# A minibinder and a methyltransferase, step by step

Our target is a methyltransferase from Haploplasma.

Target sequence: MKHFVETKRFSLNQTKEQAFNTDTILLANYIKIPKDCKNILDVGTGSGVLMFDLACKTKANIYGIEVQENRYFQALENIELNNKKEQLNVFYADFKEHKFDQLFDLIITNPPFFKVHNNKQLSQNEEDLIARHEIMLTLDELLFNVSKNLKYRGHFYMIHRPDRLIDIIEIASKYKLQIKKVRFIHPYIDKPANHILIMAIKNGGNGIIVDEPLILYKDKHVFTDEMIRIIGDF

Starting binder sequence: MSEKVKEVKEEEKKIMKKGAGFDREKFLKAAKALKKAADESDEDDDSVLVFDLLMELAAERGLSVSVRQLLDVVKTA

Predicted starting complex, target first:
């Protein structure tokens, strides 16, 4: 069953399996589009949420790539709904196998399978998503192909789990992706981070900035002012 | 012929925007109950946000929503 979702600047249809969540909104807020950026790629674009958000912020050409056919067709439908055929394009392809006609100034991704890590019991729908892991990218495959398709000094943004941070740094370094910024996301000020936002630069210089933390709640399930602003501005 | 095509396209857009015949009052009541249950839970799962649960609920019920509407429910319940 599809439902229609409006944001401040665009609309889209999605199914419950494709419904975007706060991870998508957080990544969208963290991305800083480089000056003179001409070509952007969203890896695993799903229904296209990140592409539409970027389209409101830049004139760059924006490409999505999606391996799952139903998600690809949903992204196409949403491009038509938003009248964005001239700026947005989507590929139905496996990212690790697809050959693009150009390199990108910016690549972004919200990889899908972090959402089940803290769930002690899985629903049938969650088990179906995990079973699809056989067609999903490993972290190594993702970062290799990100590096391959980025321009020299191109930027990469990703949201991920903190327990993969060491793996991310090691693999990114192997493929000449220098991690330049990290922001830790904590549910409460006194709780461990449950997400990280990462920016990398292909062939970037040494040095990292650890941004101020993002705290989701100031009291039990009461969003901080920053979180309210981030969601409200979306 | 051209008028007929335009008419079908306009009706399809209206159908796509409205979602399936769903009682919005019942959704808002269920959403407030979900938020209250989450707020009162002794088992706090910090990885699952009430906002995200509300988006999933709207999707399950085929209800057209805005990000602002969901945020307002999170803020008021």
């Amino acid at each position: 069953m599809k439902h229609f979702v409006e944001t401040k600047r665009f609309s889209l249809n999605q199914t419950k399996e494709q419904a975007f969540n706060t991870d998508t909104i957080l990544l969208a807020n963290y991305i800083k589009i480089p000056k003179d950026c001409k070509n952007i790629l969203d890896v695993g674009t799903g229904s296209g949420v990140l592409m539409f958000d970027l389209a409101c912020k830049t004139k760059a050409n924006i490409y999505g790539i999606e391996v799952q056919e139903n998600r690809y067709f949903q992204a196409l439908e949403n491009i038509e709904l938003n009248n964005k055929k001239e700026q947005l394009n989507v590929f139905y392809a496996d990212f690790k196998e697809h050959k693009f006609d150009q390199l990108f100034d910016l690549i972004i991704t919200n990889p899908p399978f972090f959402k089940v890590h803290n769930n002690k019991q899985l629903s049938q729908n969650e088990e179906d998503l995990i079973a699809r892991h056989e067609i999903m990218l490993t972290l190594d495959e993702l970062l290799f192909n990100v590096s391959k398709n980025l321009k020299y000094r191109g930027h990469f943004y990703m949201i991920h789990r903190p327990d993969r941070l060491i793996d991310i740094i090691e693999i990114a370094s192997k493929y000449k992706l220098q991690i330049k910024k990290v922001r830790f996301i904590h549910p409460y000020i006194d709780k461990p981070a449950n997400h990280i936002l990462i920016m990398a630069i292909k062939n970037g210089g040494n040095g990292i900035i650890v941004d101020e933390p993002l705290i989701l709640y100031k009291d039990k399930h009461v969003f901080t002012d920053e979180m309210i602003r981030i969601i409200g501005d979306f | 012929m051209s008028e007929k095509v335009k008419e079908v396209k306009e009706e399809e857009k209206k159908i796509m925007k409205k979602g399936a015949g769903f009682d919005r009052e019942k959704f808002l009541k269920a959403a407030k109950a979900l938020k209250k249950a989450a707020d009162e839970s002794d088992e706090d799962d910090d990885s699952v946000l009430v906002f995200d649960l509300l988006m999933e609920l709207a999707a399950e019920r085929g209800l057209s929503v805005s990000v602002r509407q969901l945020l307002d429910v999170v803020k008021t319940a």

Every structure and every change in binding we discuss is a computed prediction, and none has been measured.

## The binder's loops and the end of helix 2

We begin with A38K/S47A/S64P. Set against the starting design, our first incumbent, its predicted binding is judged about equivalent. Binder A38, in helix 2, makes a backbone hydrogen bond to target H221, whereas the lysine finds no stable partner. Binder position 47 gives up a glancing contact with target N194, and the proline only grazes target F4, against which the serine rested. Binder E12 now meets F4, which may offset these losses. We keep the starting design.

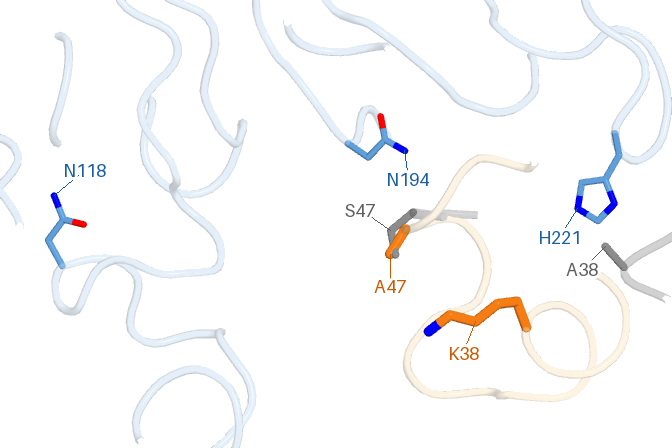
Binder substitutions S47A and A38K near target N118, N194 and H221, with old side chains in gray, new ones in orange and target residues in blue. In every panel, a dashed line is a polar contact in that particular model; some don't hold up in repeat predictions, and the text doesn't count them.

For the next variant, D45S/L49Q/V65K, the predicted affinity declines steeply. In the incumbent, binder L49 nestles against target T22, L216 and Y217, binder V65 pairs its backbone with that of target F4 and E6, and binder D45 just brushes target N118. The variant cannot be placed on the target with confidence. Making two hydrophobic interface residues polar is a plausible cause, though we cannot divide the blame.

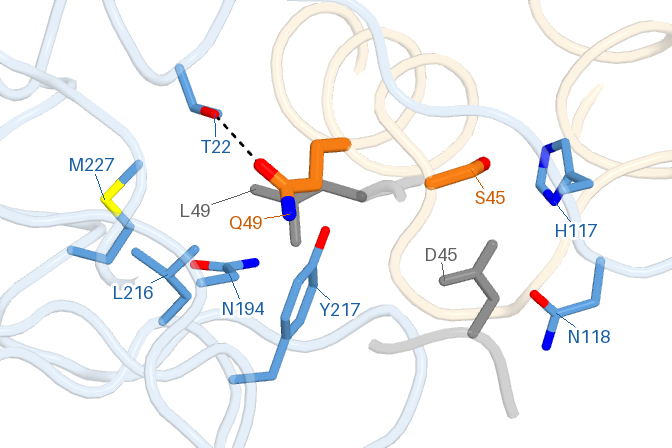
Binder substitutions L49Q and D45S, with target residues including T22, N118, L216 and Y217.

Now K17R, which is expected to bind the target about as well as the incumbent. The binder's lysine, in a loop, lies against target F4. Arginine keeps the positive charge but holds no lasting contact, so this touch on F4 seems to contribute little. The lysine stays.

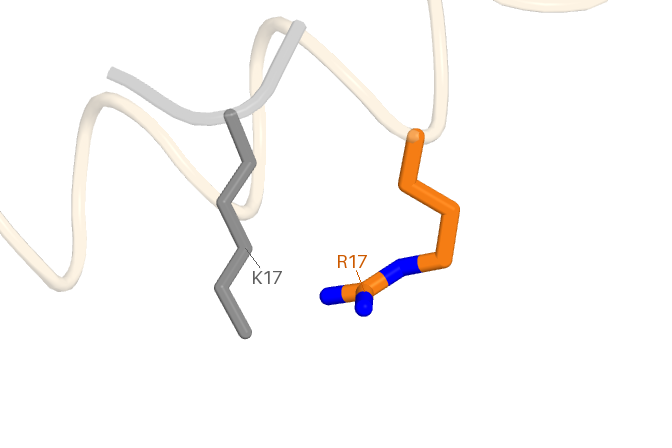
Binder substitution K17R, with the old binder laid onto the new pose.

Benchmarked against the incumbent, E40Q/L49D/V65F ranks lower for predicted binding. Binder position 40 loses a faint contact with target K220. The aspartate at 49 trades leucine's packing for a hydrogen bond to target Y217. The phenylalanine at 65 keeps the backbone pairing and adds packing on target H3 and V5, while binder M55 loses V5 and binder F51 loses target I25. New polar contacts, including a salt bridge from binder R24 to target E6, apparently do not repay the lost packing.

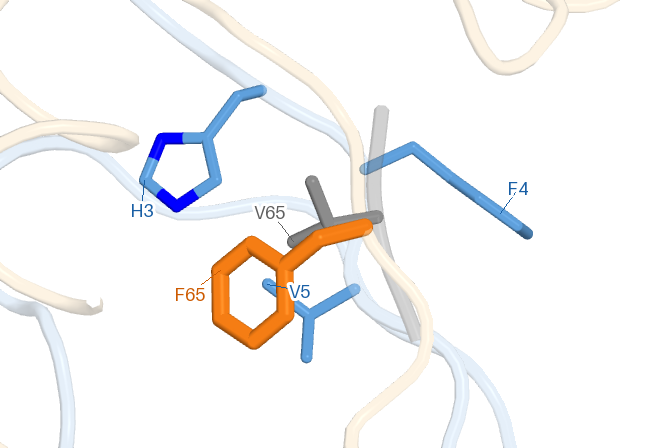
Binder substitution V65F beside target H3, F4 and V5.

Binding-wise, the D45M variant is predicted to be improved, and it becomes the incumbent. The methionine only skims target H221, much as the aspartate skimmed target N118. The pose shifts, however: binder D46 and S47 now hydrogen-bond to target Y217, while binder L49 leaves target T22 and L216. Perhaps removing a charge from this acidic loop lets it settle differently, since the methionine's own contacts do not explain the gain.

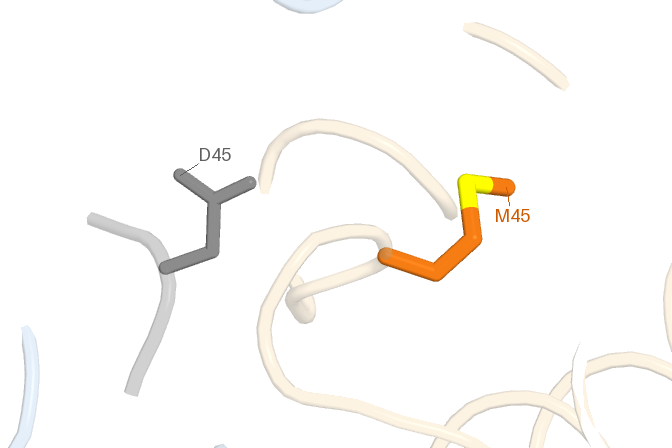
Binder substitution D45M, with the previous binder superposed on the new pose.

## Helix 4 and the target loop around H221

The predicted outcome of L71E for engagement of the target is a large loss. Binder L71, in helix 4, sits against target F223 and I231. Glutamate still reaches I231 but loses F223, the pose moves, and binder D46 lets go of target Y217. Because this substitution comes alone, we can assign the damage to it. The likely reason is that a carboxylate pays heavily to shed water against a hydrophobic surface. We keep the leucine.

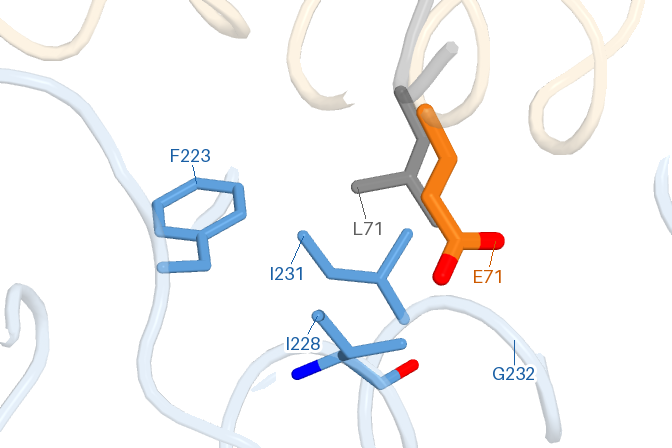
Binder substitution L71E among target F223, I228, I231 and G232.

We next compare E12A/S47G/K75Q with the incumbent, and its modelled binding is judged better. Binder position 12 has no firm contact before or after. In the incumbent's pose, binder S47 hydrogen-bonds to target Y217 and H221 and rests on Y217 and F223; glycine gives that up and merely brushes target N194. Binder K75 is by now disengaged, whereas the glutamine lies against target I228. The pose shifts again, taking binder D46 off Y217 and bringing binder K35 onto H221 and binder K18 onto target M1. A more flexible loop or the glutamine's packing could be responsible, and all three substitutions go forward together.

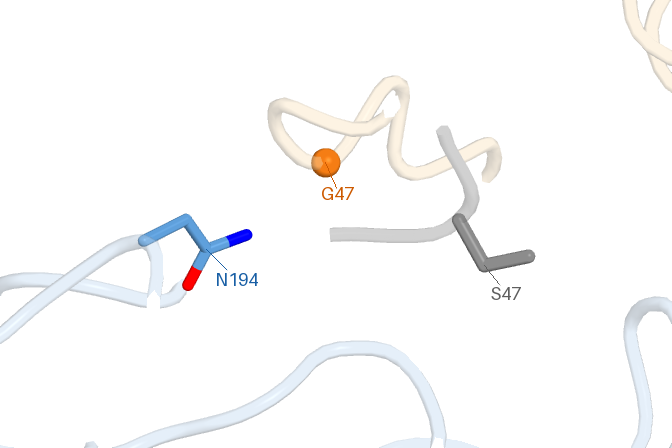
Binder substitution S47G near target N194, with the old binder overlaid on the new pose.

For A38I, the computed affinity improves. The binder's alanine hardly reaches target H221, while the larger, branched isoleucine packs against it. Binder L49 also exchanges target Y217 for L216. We can infer that extra nonpolar surface suits the histidine, something the charged lysine of our first step did not provide. This variant becomes the incumbent.

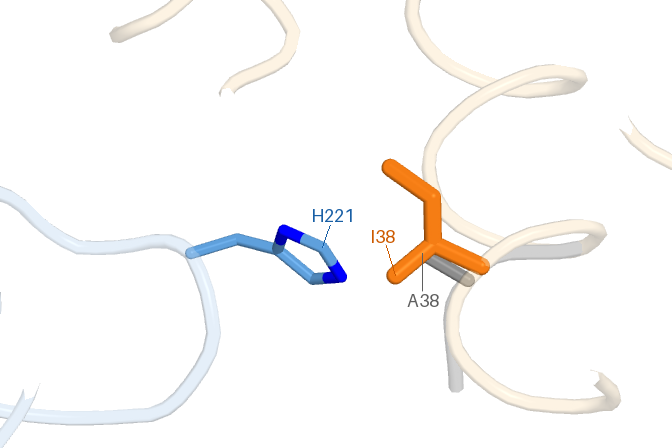
Binder substitution A38I beside target H221.

## Helices 1 and 3

The E3D variant is predicted to bind the target about as well as the incumbent. Binder position 3 lies at the start of helix 1, and neither acid makes a persistent contact with the target. Shortening such a side chain while keeping its charge presumably changes little, and we retain the glutamate.

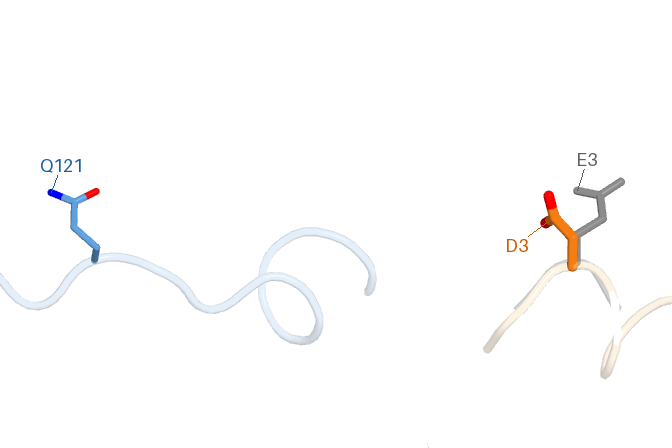
Binder substitution E3D, with target Q121.

Benchmarked against the incumbent, A59Y/E60K/V67R ranks far lower for predicted binding. In helix 3, binder A59 fits against target H3 and K16, and binder E60 also lies along K16. In helix 4, binder V67 pairs its backbone with target E6 and tucks against target T7, F20 and I231. The variant has no reliable pose, so we reason from these old contacts. Tyrosine may be too bulky, lysine may repel K16, and arginine would bring charge into a largely nonpolar site. Any of them could be enough.

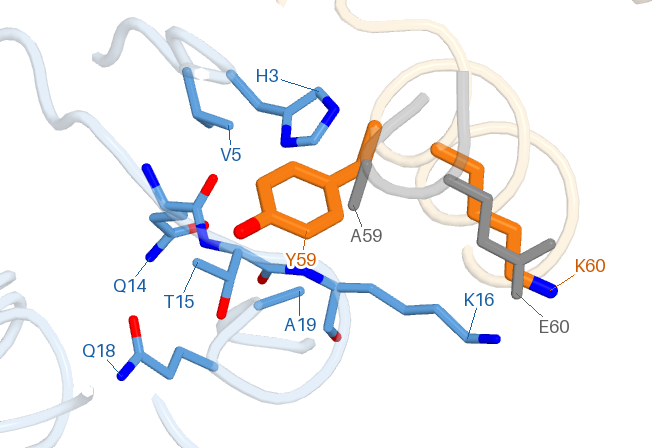
Binder substitutions A59Y and E60K, with target residues including H3, V5, K16 and A19.

In terms of binding, K35V/D52A/A59S is predicted to be severely impaired, and again no trustworthy pose emerges. In the incumbent, binder K35 leans on target H221 and makes a backbone hydrogen bond to it. Binder D52 sits against target N21 and T22, hydrogen-bonding to both the side chain and the backbone of T22. Alanine's side chain cannot make those bonds, which makes it a natural suspect. But valine is a poorer helix former than lysine, and serine adds a hydroxyl beside target H3 and K16, so the cause stays open.

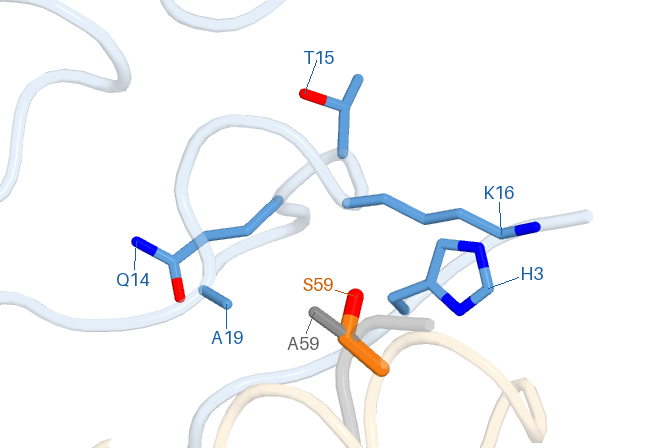
Binder substitution A59S among target H3, Q14, T15, K16 and A19.

The expected outcome of E3K for engagement of the target is essentially no change. This time the charge at binder position 3 is reversed, and the lysine, like the glutamate, has no stable target partner. Taken with the aspartate, this suggests that the interface is indifferent to charge here. The incumbent stands.

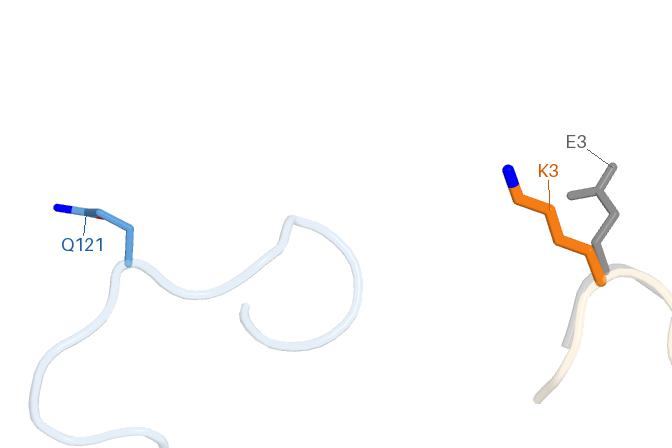
Binder substitution E3K, with target Q121.

## The loops on either side of helix 3

When I38Q/D46E/L63S is weighed against the incumbent, its predicted binding is judged worse. Yet the binder's glutamine still rests on target H221, and its serine keeps the backbone hydrogen bond to target H3. The glutamate at 46 preserves the salt bridge with target K191 and the contact with target P187, though it packs against K191 in place of target Y188. Binder D39 also stops packing against target K220. These modest changes do not clearly explain the result; the loss of hydrophobic side chains at 38 and 63 may contribute.

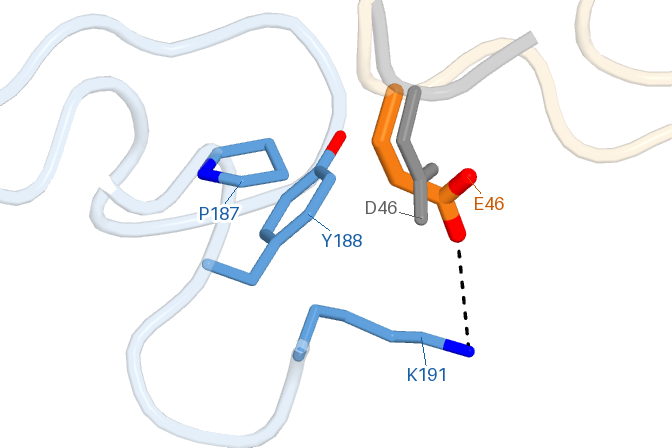
Binder substitution D46E beside target P187, Y188 and K191.

For E43I, the modelled affinity declines sharply. Binder E43, in the loop after helix 2, has no regular contact with the target, and isoleucine only grazes target H221. But the pose moves: binder K35 loses H221 and binder K18 loses target M1, while binder D46 and G47 hydrogen-bond to target Y217. Similar bonds to Y217 accompanied a gain with D45M, so they are a poor guide by themselves. The glutamate may matter indirectly, through the shape of the loop, and it stays.

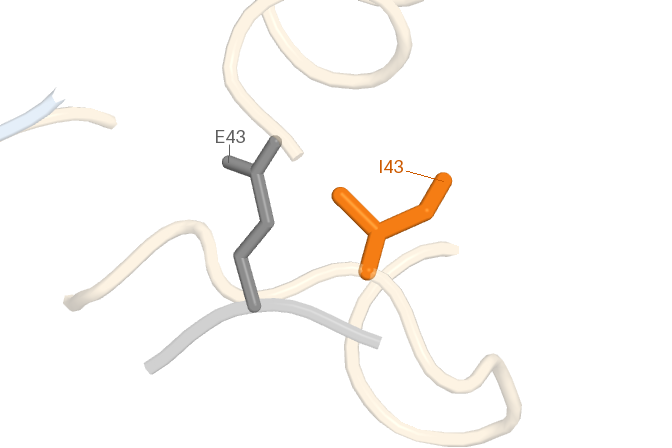
Binder substitution E43I, with the old binder superposed on the new pose.

The K35R/L49V/L63I variant is computed to bind the target about as well as the incumbent. The binder's arginine still lies against target H221, though without the backbone hydrogen bond. The shorter valine at 49 keeps target F223 but loses T22 and L216, and the isoleucine at 63 retains the backbone bond to target H3. Elsewhere, binder D46 adds packing on target K191, and binder S64 bonds to the backbone of target F4. Each substitution preserves its chemical class, which may be why the set is tolerated. We do not carry it forward.

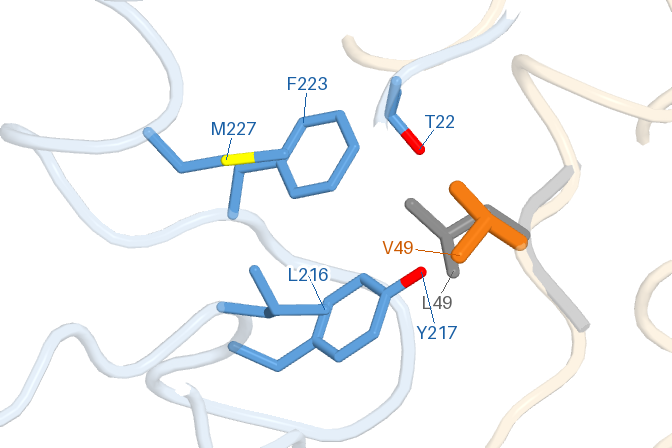
Binder substitution L49V among target T22, L216, Y217, F223 and M227.

## The interface as a whole

Our best design carries E12A/A38I/D45M/S47G/K75Q, and it is predicted to bind far better than the starting design, with a confidently modelled interface.

Final binder sequence: MSEKVKEVKEEAKKIMKKGAGFDREKFLKAAKALKKAIDESDEDMDGVLVFDLLMELAAERGLSVSVRQLLDVVQTA

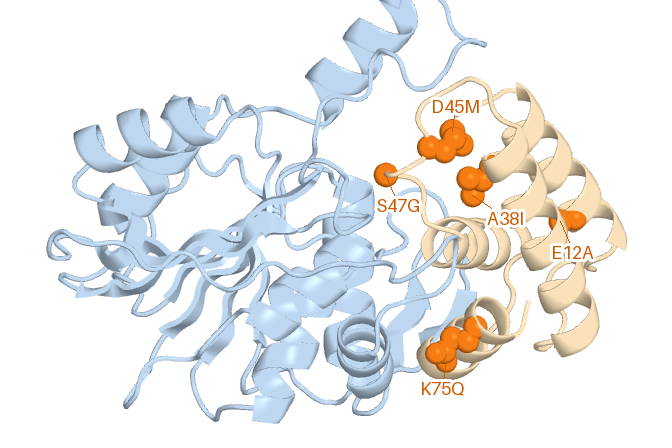
The whole final complex, with the target in pale blue, the binder in pale orange and side chains that differ from the start as orange spheres.

So what does this target want? The predictions favor a hydrophobic center, with binder L49, F51, M55, V67, L71 and V74 covering the surface around target F20, T22, F223 and I231. The direct evidence is strongest at 71, while F51, M55 and V74 are supported by their contacts alone.

Around that center, the favored design pairs the backbone of binder residues 63 to 67 with target H3, F4 and E6, and keeps a small alanine at 59. Its acidic side chains have specific partners: binder D52 with target T22, binder D39 with target K220, and binder D46 with target K191. The predictions also prefer isoleucine to alanine at binder position 38, against target H221, and methionine to aspartate at 45.

They argue against an acid at binder position 71 and, less certainly because those substitutions come in groups, against polar or charged residues at 49 and 67 or the removal of D52. They also discourage making the acidic loop hydrophobic indiscriminately: such a substitution helps predicted binding at 45 and does great harm at 43, although neither position has a firm hold on the target.